The starting design was an antibody Fv modelled against a DUF4440 domain-containing protein from Hyphomonadaceae.

Target sequence: MPDFSDIWDIEKQLWTGPAEEYDRLMAPHCVMVFPLPAGILKREKIIETVKLAPRWDHVEFDSETAVQSGEGTVTLAYVGRCLKDHDTYEAYCSSTYVKSDKGWQIVQHQQTPA

Starting design: VH: QVQLQESGAEVMKPGASVKISCKATGYTFTDLDLEWMKQRPGGGLEYIGEIDLFLGLKYYNEKFKGKATFTADTSSNTAYMQLSSLTSEDSAVYYCARINEDDHYWGQGTTLTVSS VL: DIELTQSPATLSVTPGDSVSLSCRASQSVYKLLHWYQQKSHEPPRLLIKYATTLESGIPSRFSGSGSGTDFTLSINSVETEDFGMYFCGQSFGQEITFGGGTKLEIK

The predicted pose of the binder on its target:
Amino acid sequence: MPDFSDIWDIEKQLWTGPAEEYDRLMAPHCVMVFPLPAGILKREKIIETVKLAPRWDHVEFDSETAVQSGEGTVTLAYVGRCLKDHDTYEAYCSSTYVKSDKGWQIVQHQQTPA
Amino acid sequence: QVQLQESGAEVMKPGASVKISCKATGYTFTDLDLEWMKQRPGGGLEYIGEIDLFLGLKYYNEKFKGKATFTADTSSNTAYMQLSSLTSEDSAVYYCARINEDDHYWGQGTTLTVSS
Amino acid sequence: DIELTQSPATLSVTPGDSVSLSCRASQSVYKLLHWYQQKSHEPPRLLIKYATTLESGIPSRFSGSGSGTDFTLSINSVETEDFGMYFCGQSFGQEITFGGGTKLEIK
């Protein structure tokens, strides 16, 4: 049975972690879709945004689902609940990871605010 | 250091099409996103859209959909913007730019004059 | 779209004066706000990137402050070469947008 715990750990690191984690954990041509006005971001803009915007202090996942497509692709779906200081945020999320010689790397992420 | 070199000034008739080039030097072109901007005489700057030169992905400001078309030639490190169905409202200076944390460069501008 | 509103539209000063130019965003752009100087028939020249970072080669009399929605470009002791147009631009949104500009002119 495939064990997806490593991928879920990466997902949490990407919510709360610093920009240098993105450099390792993101595939070269990652695309992320955020609520407007941010919209569709590619690798360079994702890293820039992580550097210059506040990071979430804590994230919890609910309704976790993982689907494997072939040996090297996993898609996650979940509800993310985030906290920073007194601000909270909840979104229905998806992420897609591909396996490379560097381990699992994210290629896609999307947030739909609840 | 990245340098962005645009093609020279153009004088065109209404209804024609024009293709403006932007050549990047001093950098590997495949890792670039390039933005295109319009500035009419005495006016502010407008974002036309952008192209990801590795994936060929393109984003257009709604105002310029159908007016502007982006292409690129990675072998020559050159991006292109074609403007179609020219009118006098297309008379402007057009800039290509690279805007991110490490690179903040503008081309010298291409002046387009559309006159009957 | 994120609208950027610059004020004042025109600022008339004598060389040696110190001035502040304002840029207000319709919603937060965090620190992804940049300041440009533009002289006639030239491309924009980057002065300040990411709200507060002075671009290499720009005189230290220029400084930027702010985050979120309210931003200021300050020029301490204006010199004659500083007259011209000043624009703010934001790169947070999907579409880059610019302010309408502030003209800095000699009194």

Numbering runs sequentially along each chain; binder residues are labelled heavy or light, and unlabelled residues are the target's. Structures and binding changes alike came from a computer model and its score, with nothing measured at the bench.

The heavy chain made mostly charged contacts. Heavy D33, E50 and D52 surrounded K42 on a strand, while heavy CDR-H3 reached E44, E48 and K51 on a helix. The light chain lay against E48, L52 and the loop just beyond, and its CDR-L3 ran from P37 and I40 across to K45.

## Variant 1: heavy F54, light S91

Heavy F54->R replaced a ring resting on H29, and light S91->D changed a residue whose backbone hydrogen-bonded to K45. The score was essentially unchanged. Heavy R54 hydrogen-bonded to H29, while light D91 added a salt bridge to K45 but sat near E48, where repulsion may have offset the attraction.

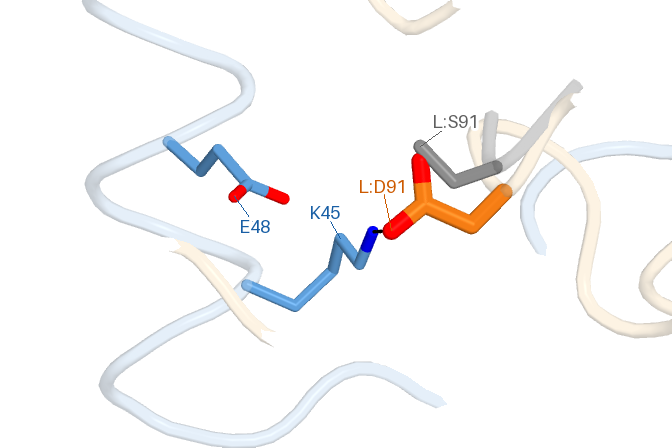
Light S91->D near K45 and E48, with the old side chain gray, the new one orange and target residues blue. In every panel, a dashed line is a polar contact in that particular model; the text counts only contacts that most of the models share.

## Variant 2: heavy I99

Heavy I99->Y altered a CDR-H3 residue with no lasting target contact. It scored level with the incumbent. The tyrosine found no partner either, and although neighboring heavy N100 settled against E44, the extra bulk apparently offered little.

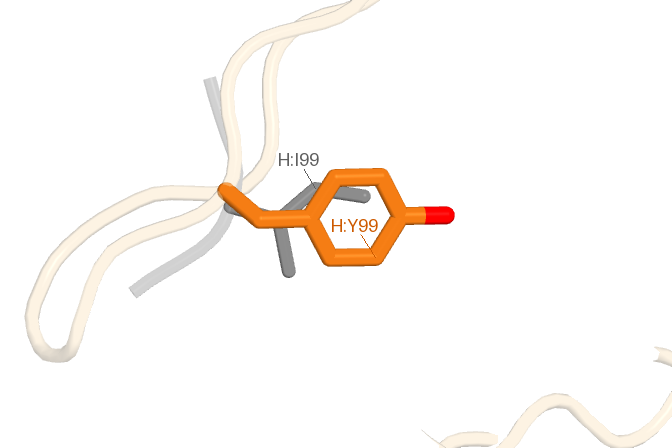
Heavy I99->Y, with no target residue near enough to draw.

## Variant 3: heavy D52 and F54

Heavy D52->K reversed a charge that paired with K42, and heavy F54->L shrank the side chain against H29. By the score, this variant was far inferior. The model could no longer place the binder reliably. Setting lysine against lysine is the likelier cause, though the substitutions were not separated.

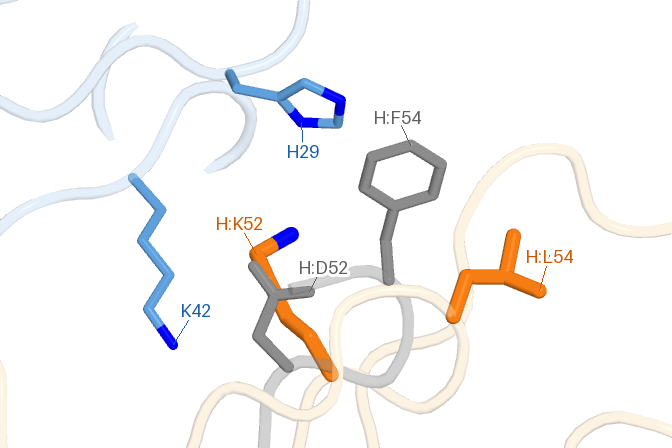
Heavy D52->K and heavy F54->L beside K42 and H29.

## Variant 4: heavy F54, light S91

Heavy F54->T removed the ring from H29, while light S91->K put a positive charge on a residue bonded to K45. The pair tied with the incumbent. Heavy T54 lost touch with the target, suggesting that the ring was dispensable. Light K91 kept the backbone bond, which may explain why this position tolerated either charge.

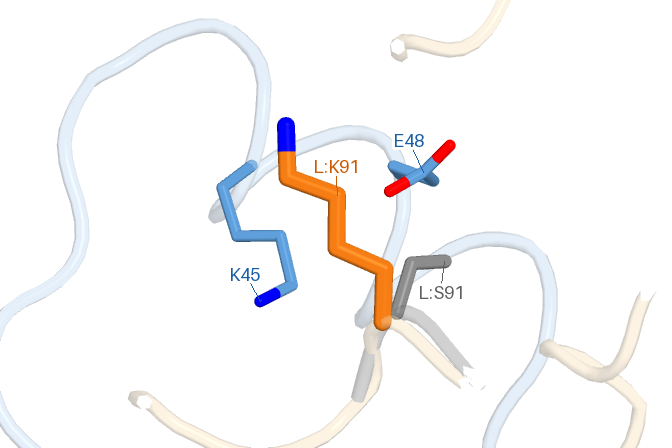
Light S91->K near K45 and E48.

## Variant 5: heavy E50 and R98

Heavy E50->D shortened an acid paired with K42, and heavy R98->Q neutralized the salt-bridge partner of E44. The score hardly moved. Both bridges disappeared, but heavy E101 gained a backbone hydrogen bond to E44 and light Q94 leaned on G39. These adjustments may have compensated.

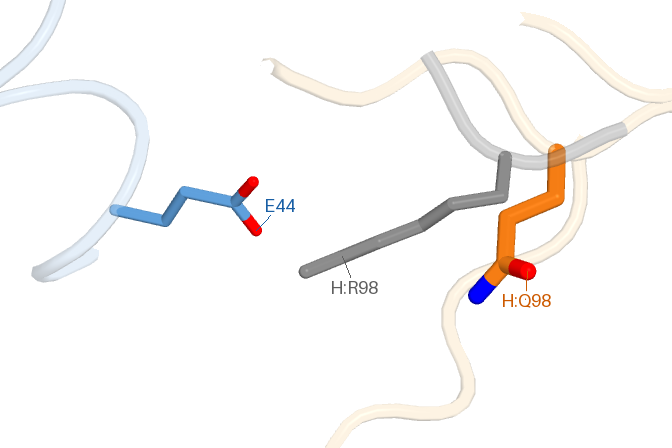
Heavy R98->Q near E44.

## Variant 6: heavy D52, light G93

Heavy D52->Q took another charge away from K42, and light G93->P replaced a glycine that only grazed P37, A38 and K45. The result was far inferior by the score, with no dependable binding position. Either the lost charge or proline's restriction of the loop backbone could have been responsible.

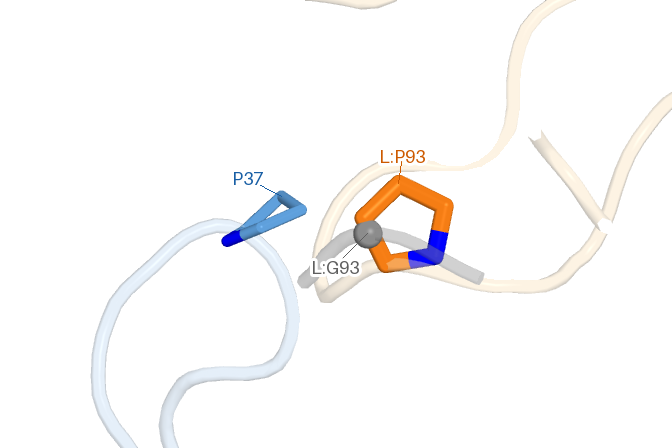
Light G93->P beside P37.

## Variant 7: light F92

Light F92->Y added a hydroxyl to the ring lying against P37 and A38. The score rated the two designs about equal. Tyrosine kept P37, let go of A38 and made a backbone hydrogen bond to K45, so either aromatic ring seemed to serve.

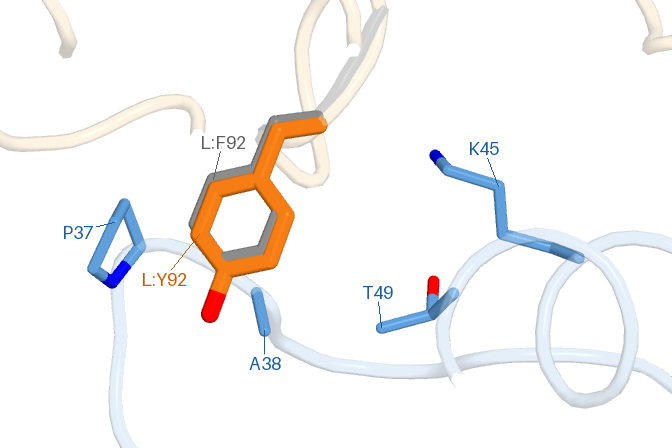
Light F92->Y among P37, A38, K45 and T49.

## Variant 8: light G93

Light G93->L put a bulky side chain where glycine had skimmed P37, A38 and K45. This alone made the design far inferior by the score and left its placement uncertain. Glycine needs little room and allows backbone angles that other residues resist, and either property could explain why both leucine and proline fared badly. A residue with few contacts can still matter greatly.

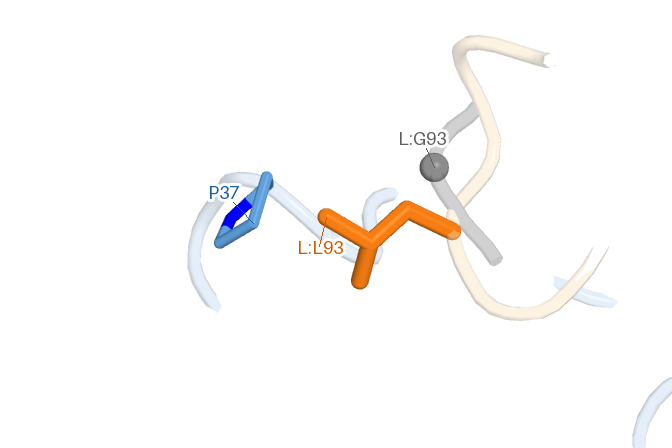
Light G93->L beside P37.

## Variant 9: heavy N100 and H104

Heavy N100->S shortened a hydrogen-bond partner of E44, and heavy H104->D changed a residue that stayed clear of the target. The variant scored much like the incumbent. Serine only brushed E44, aspartate found no partner, and the backbone bond of heavy E101 moved from E48 to E44. CDR-H3 seemed able to trade one polar contact for another.

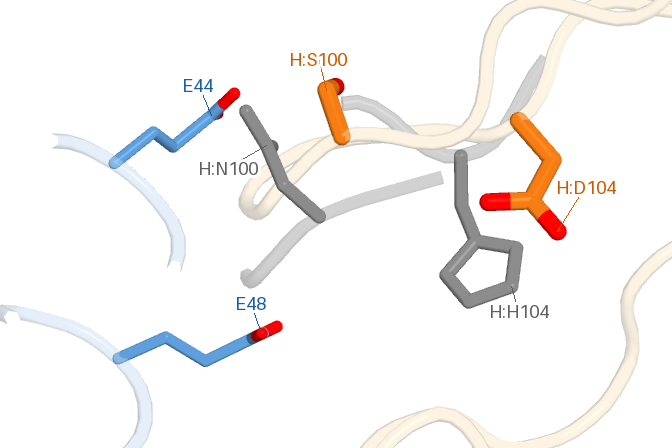
Heavy N100->S and heavy H104->D, shown with E44 and E48.

## Variant 10: light F92 and Q94

Light F92->L removed the ring against P37 and A38. Light Q94->Y replaced a residue that lay against I40 and hydrogen-bonded to the backbones of P37 and I40. The score judged this far inferior, and no convincing complex emerged. Lost packing, or a rigid ring disrupting those bonds, could have unseated CDR-L3.

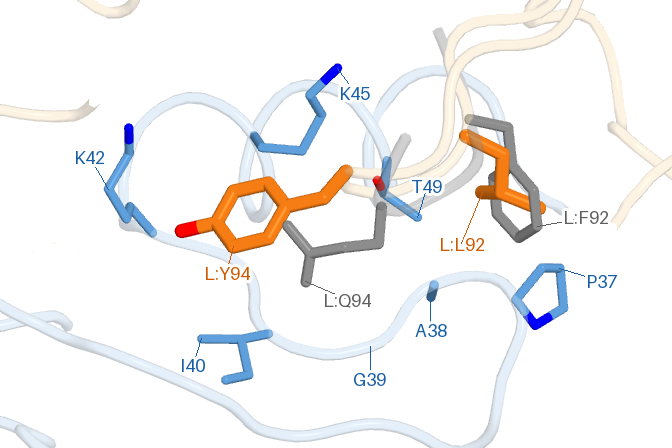
Light F92->L and light Q94->Y near P37, A38, I40 and K45.

## Variant 11: heavy E101, light L32

Heavy E101->F gave up a salt bridge to K51 and a backbone bond to E48, while light L32->F enlarged a residue touching E48 and L52. Superior by the score, this variant became the incumbent. Heavy F101 lay against E44, light F32 covered T49 as well as E48 and L52, and light G93 gained a backbone bond to K45. Broader coverage of the helix plausibly helped, but this comparison could not apportion the credit.

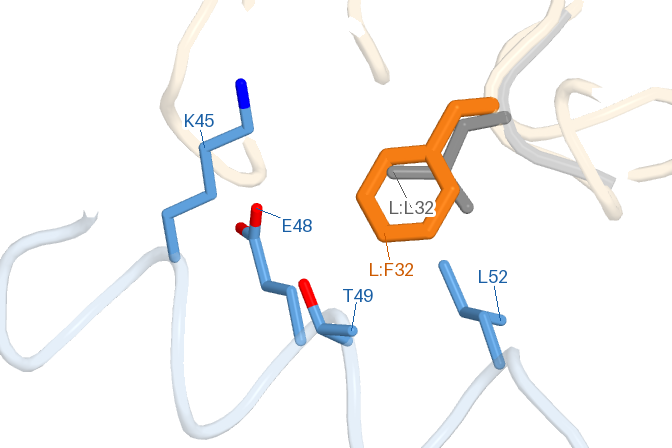
Light L32->F against E48, T49 and L52, with K45 nearby.

## Variant 12: heavy L57

Heavy L57->F enlarged a side chain that, in the new incumbent, scarcely reached K42. It proved superior by the score and was carried forward. The ring rested on both I40 and K42. Lysine has a long hydrocarbon stem beneath its charge, which together with isoleucine probably offered a good surface for phenylalanine.

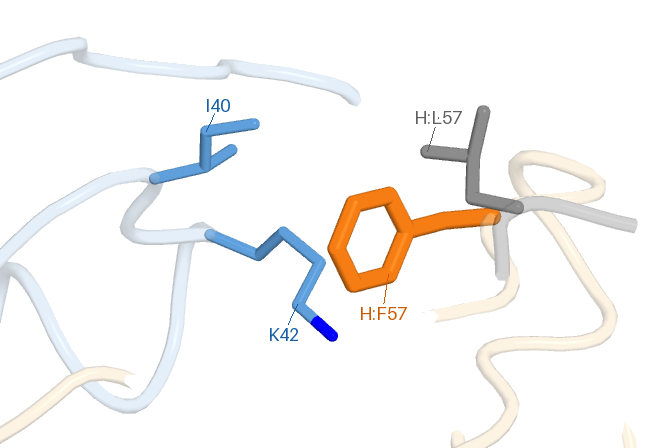
Heavy L57->F beside I40 and K42.

## Variant 13: heavy L55

Heavy L55->V trimmed a residue now touching both H29 and K42. The score registered no real difference. Valine kept only the H29 contact, suggesting that the other added little to an already well-surrounded K42.

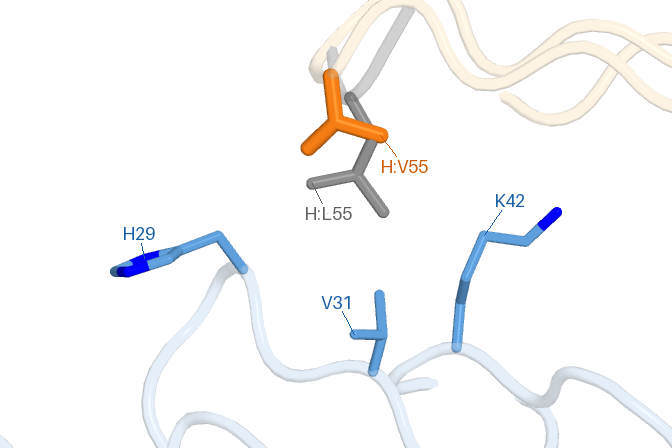
Heavy L55->V near H29, V31 and K42.

## Variant 14: heavy D33, light F32

Heavy D33->S removed an acid paired with K42, and light F32->N replaced the ring over E48, T49 and L52 with a small polar group. The combination was inferior by the score. Serine made only glancing contact with K42, as did asparagine with L52. Either the lost salt bridge or the lost packing could account for the decline.

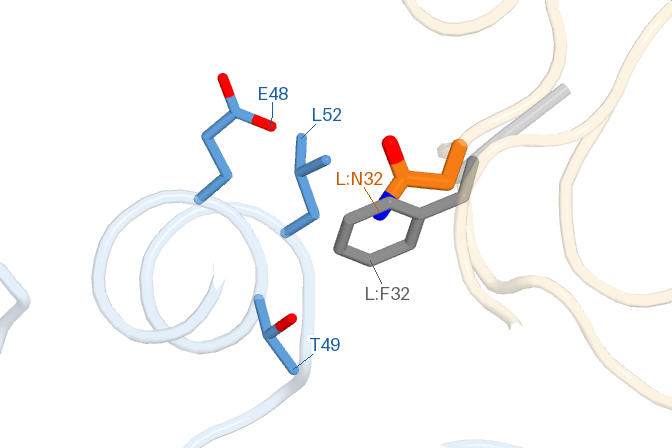
Light F32->N near E48, T49 and L52.

## Variant 15: light F92 and Q94

Light F92->L and light Q94->Y were tried again on the current incumbent. Here the phenylalanine touched P37 and A38 and bonded to K45 through its backbone, while the glutamine bonded to the backbones of P37, A38 and I40. Once more the pair was far inferior by the score, with no trustworthy placement. Gains elsewhere evidently could not make up for disturbing CDR-L3.

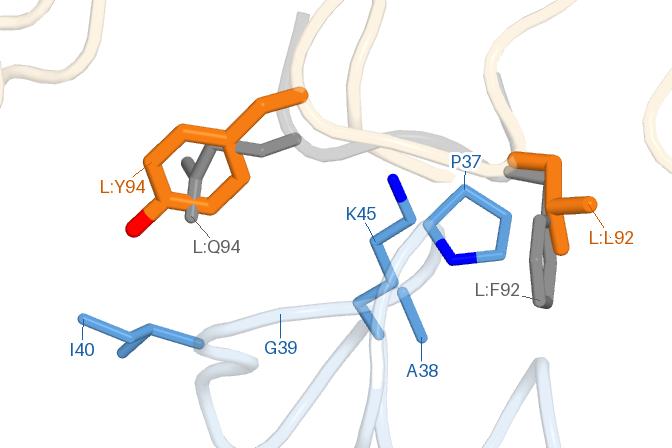
Light F92->L and light Q94->Y around P37, A38, I40 and K45.

## Variant 16: heavy F101

Heavy F101->E restored the original glutamate in place of the ring against E44. The score found it superior, making it the incumbent. Glutamate regained its salt bridge to K51 and backbone bond to E48, and heavy R98 and N100 re-engaged E44. This charged face seemed to prefer a polar partner, which suggests that light L32->F had driven the gain in variant 11.

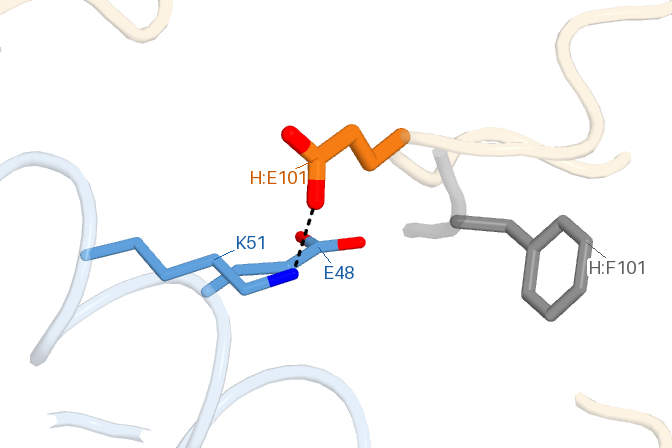
Heavy F101->E near E48 and K51, with the old binder laid onto the new pose.

## Variant 17: light Y30

Light Y30->F removed the hydroxyl from a ring lying on A53 and P54. The variant was on a par with the incumbent. Both contacts persisted, implying that the hydroxyl contributed little on this nonpolar patch.

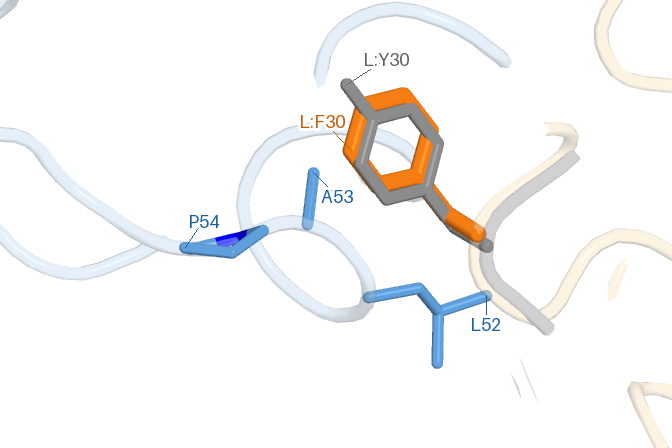
Light Y30->F near L52, A53 and P54.

## Variant 18: heavy E50

Heavy E50->D shortened the acid paired with K42, this time alone. It came out inferior by the score. Aspartate hardly reached K42, heavy F57 shifted from I40 to V31, and light F92 lost its bond to K45. Since variant 5 had tolerated the same substitution, the longer reach seemed to matter only in some settings, perhaps by holding heavy F57 against I40.

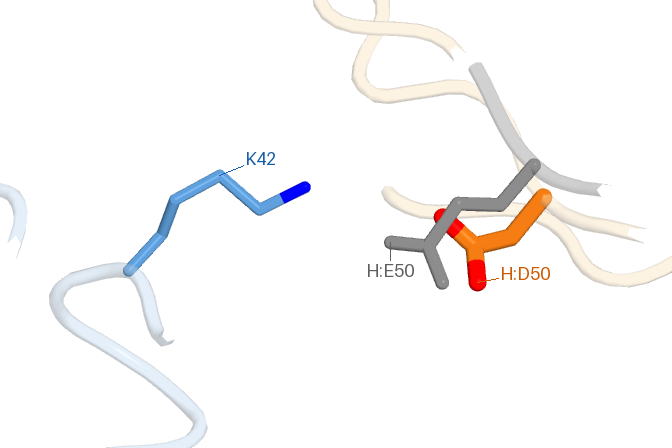
Heavy E50->D near K42.

## The final design

Variant 16 was the best overall, far superior to the start by the score and with a confidently predicted interface. It differed from the start only by heavy L57->F and light L32->F.

Final design: VH: QVQLQESGAEVMKPGASVKISCKATGYTFTDLDLEWMKQRPGGGLEYIGEIDLFLGFKYYNEKFKGKATFTADTSSNTAYMQLSSLTSEDSAVYYCARINEDDHYWGQGTTLTVSS VL: DIELTQSPATLSVTPGDSVSLSCRASQSVYKFLHWYQQKSHEPPRLLIKYATTLESGIPSRFSGSGSGTDFTLSINSVETEDFGMYFCGQSFGQEITFGGGTKLEIK

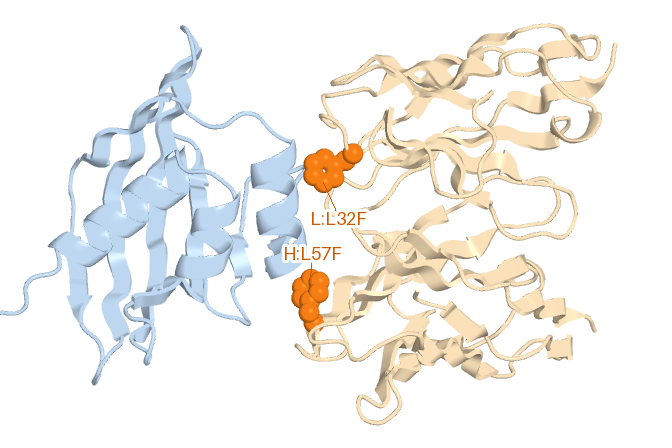
The whole final complex, with the target pale blue, the binder pale orange and the side chains that differ from the start as orange spheres.

## What this target wants

The predictions favor acids around K42, at heavy D33, E50 and D52, with an aromatic ring at heavy 57 covering I40 and the lysine's stem. Along the helix, they favor phenylalanine at light 32 over E48, T49 and L52, and glutamate rather than phenylalanine at heavy 101, facing K51. Either tyrosine or phenylalanine suited light 30, against A53 and P54.

They also favor preserving the fit of CDR-L3 against the P37 loop and K45, with an aromatic at light 92, glycine at light 93 and glutamine at light 94. The clearest thing to avoid is bulk at light 93. Removing the charge at heavy 33 or 52, or combining leucine at light 92 with tyrosine at light 94, also looks risky, although those substitutions were only tested in pairs. Heavy 54, 55 and 99 and light 91 appeared more forgiving.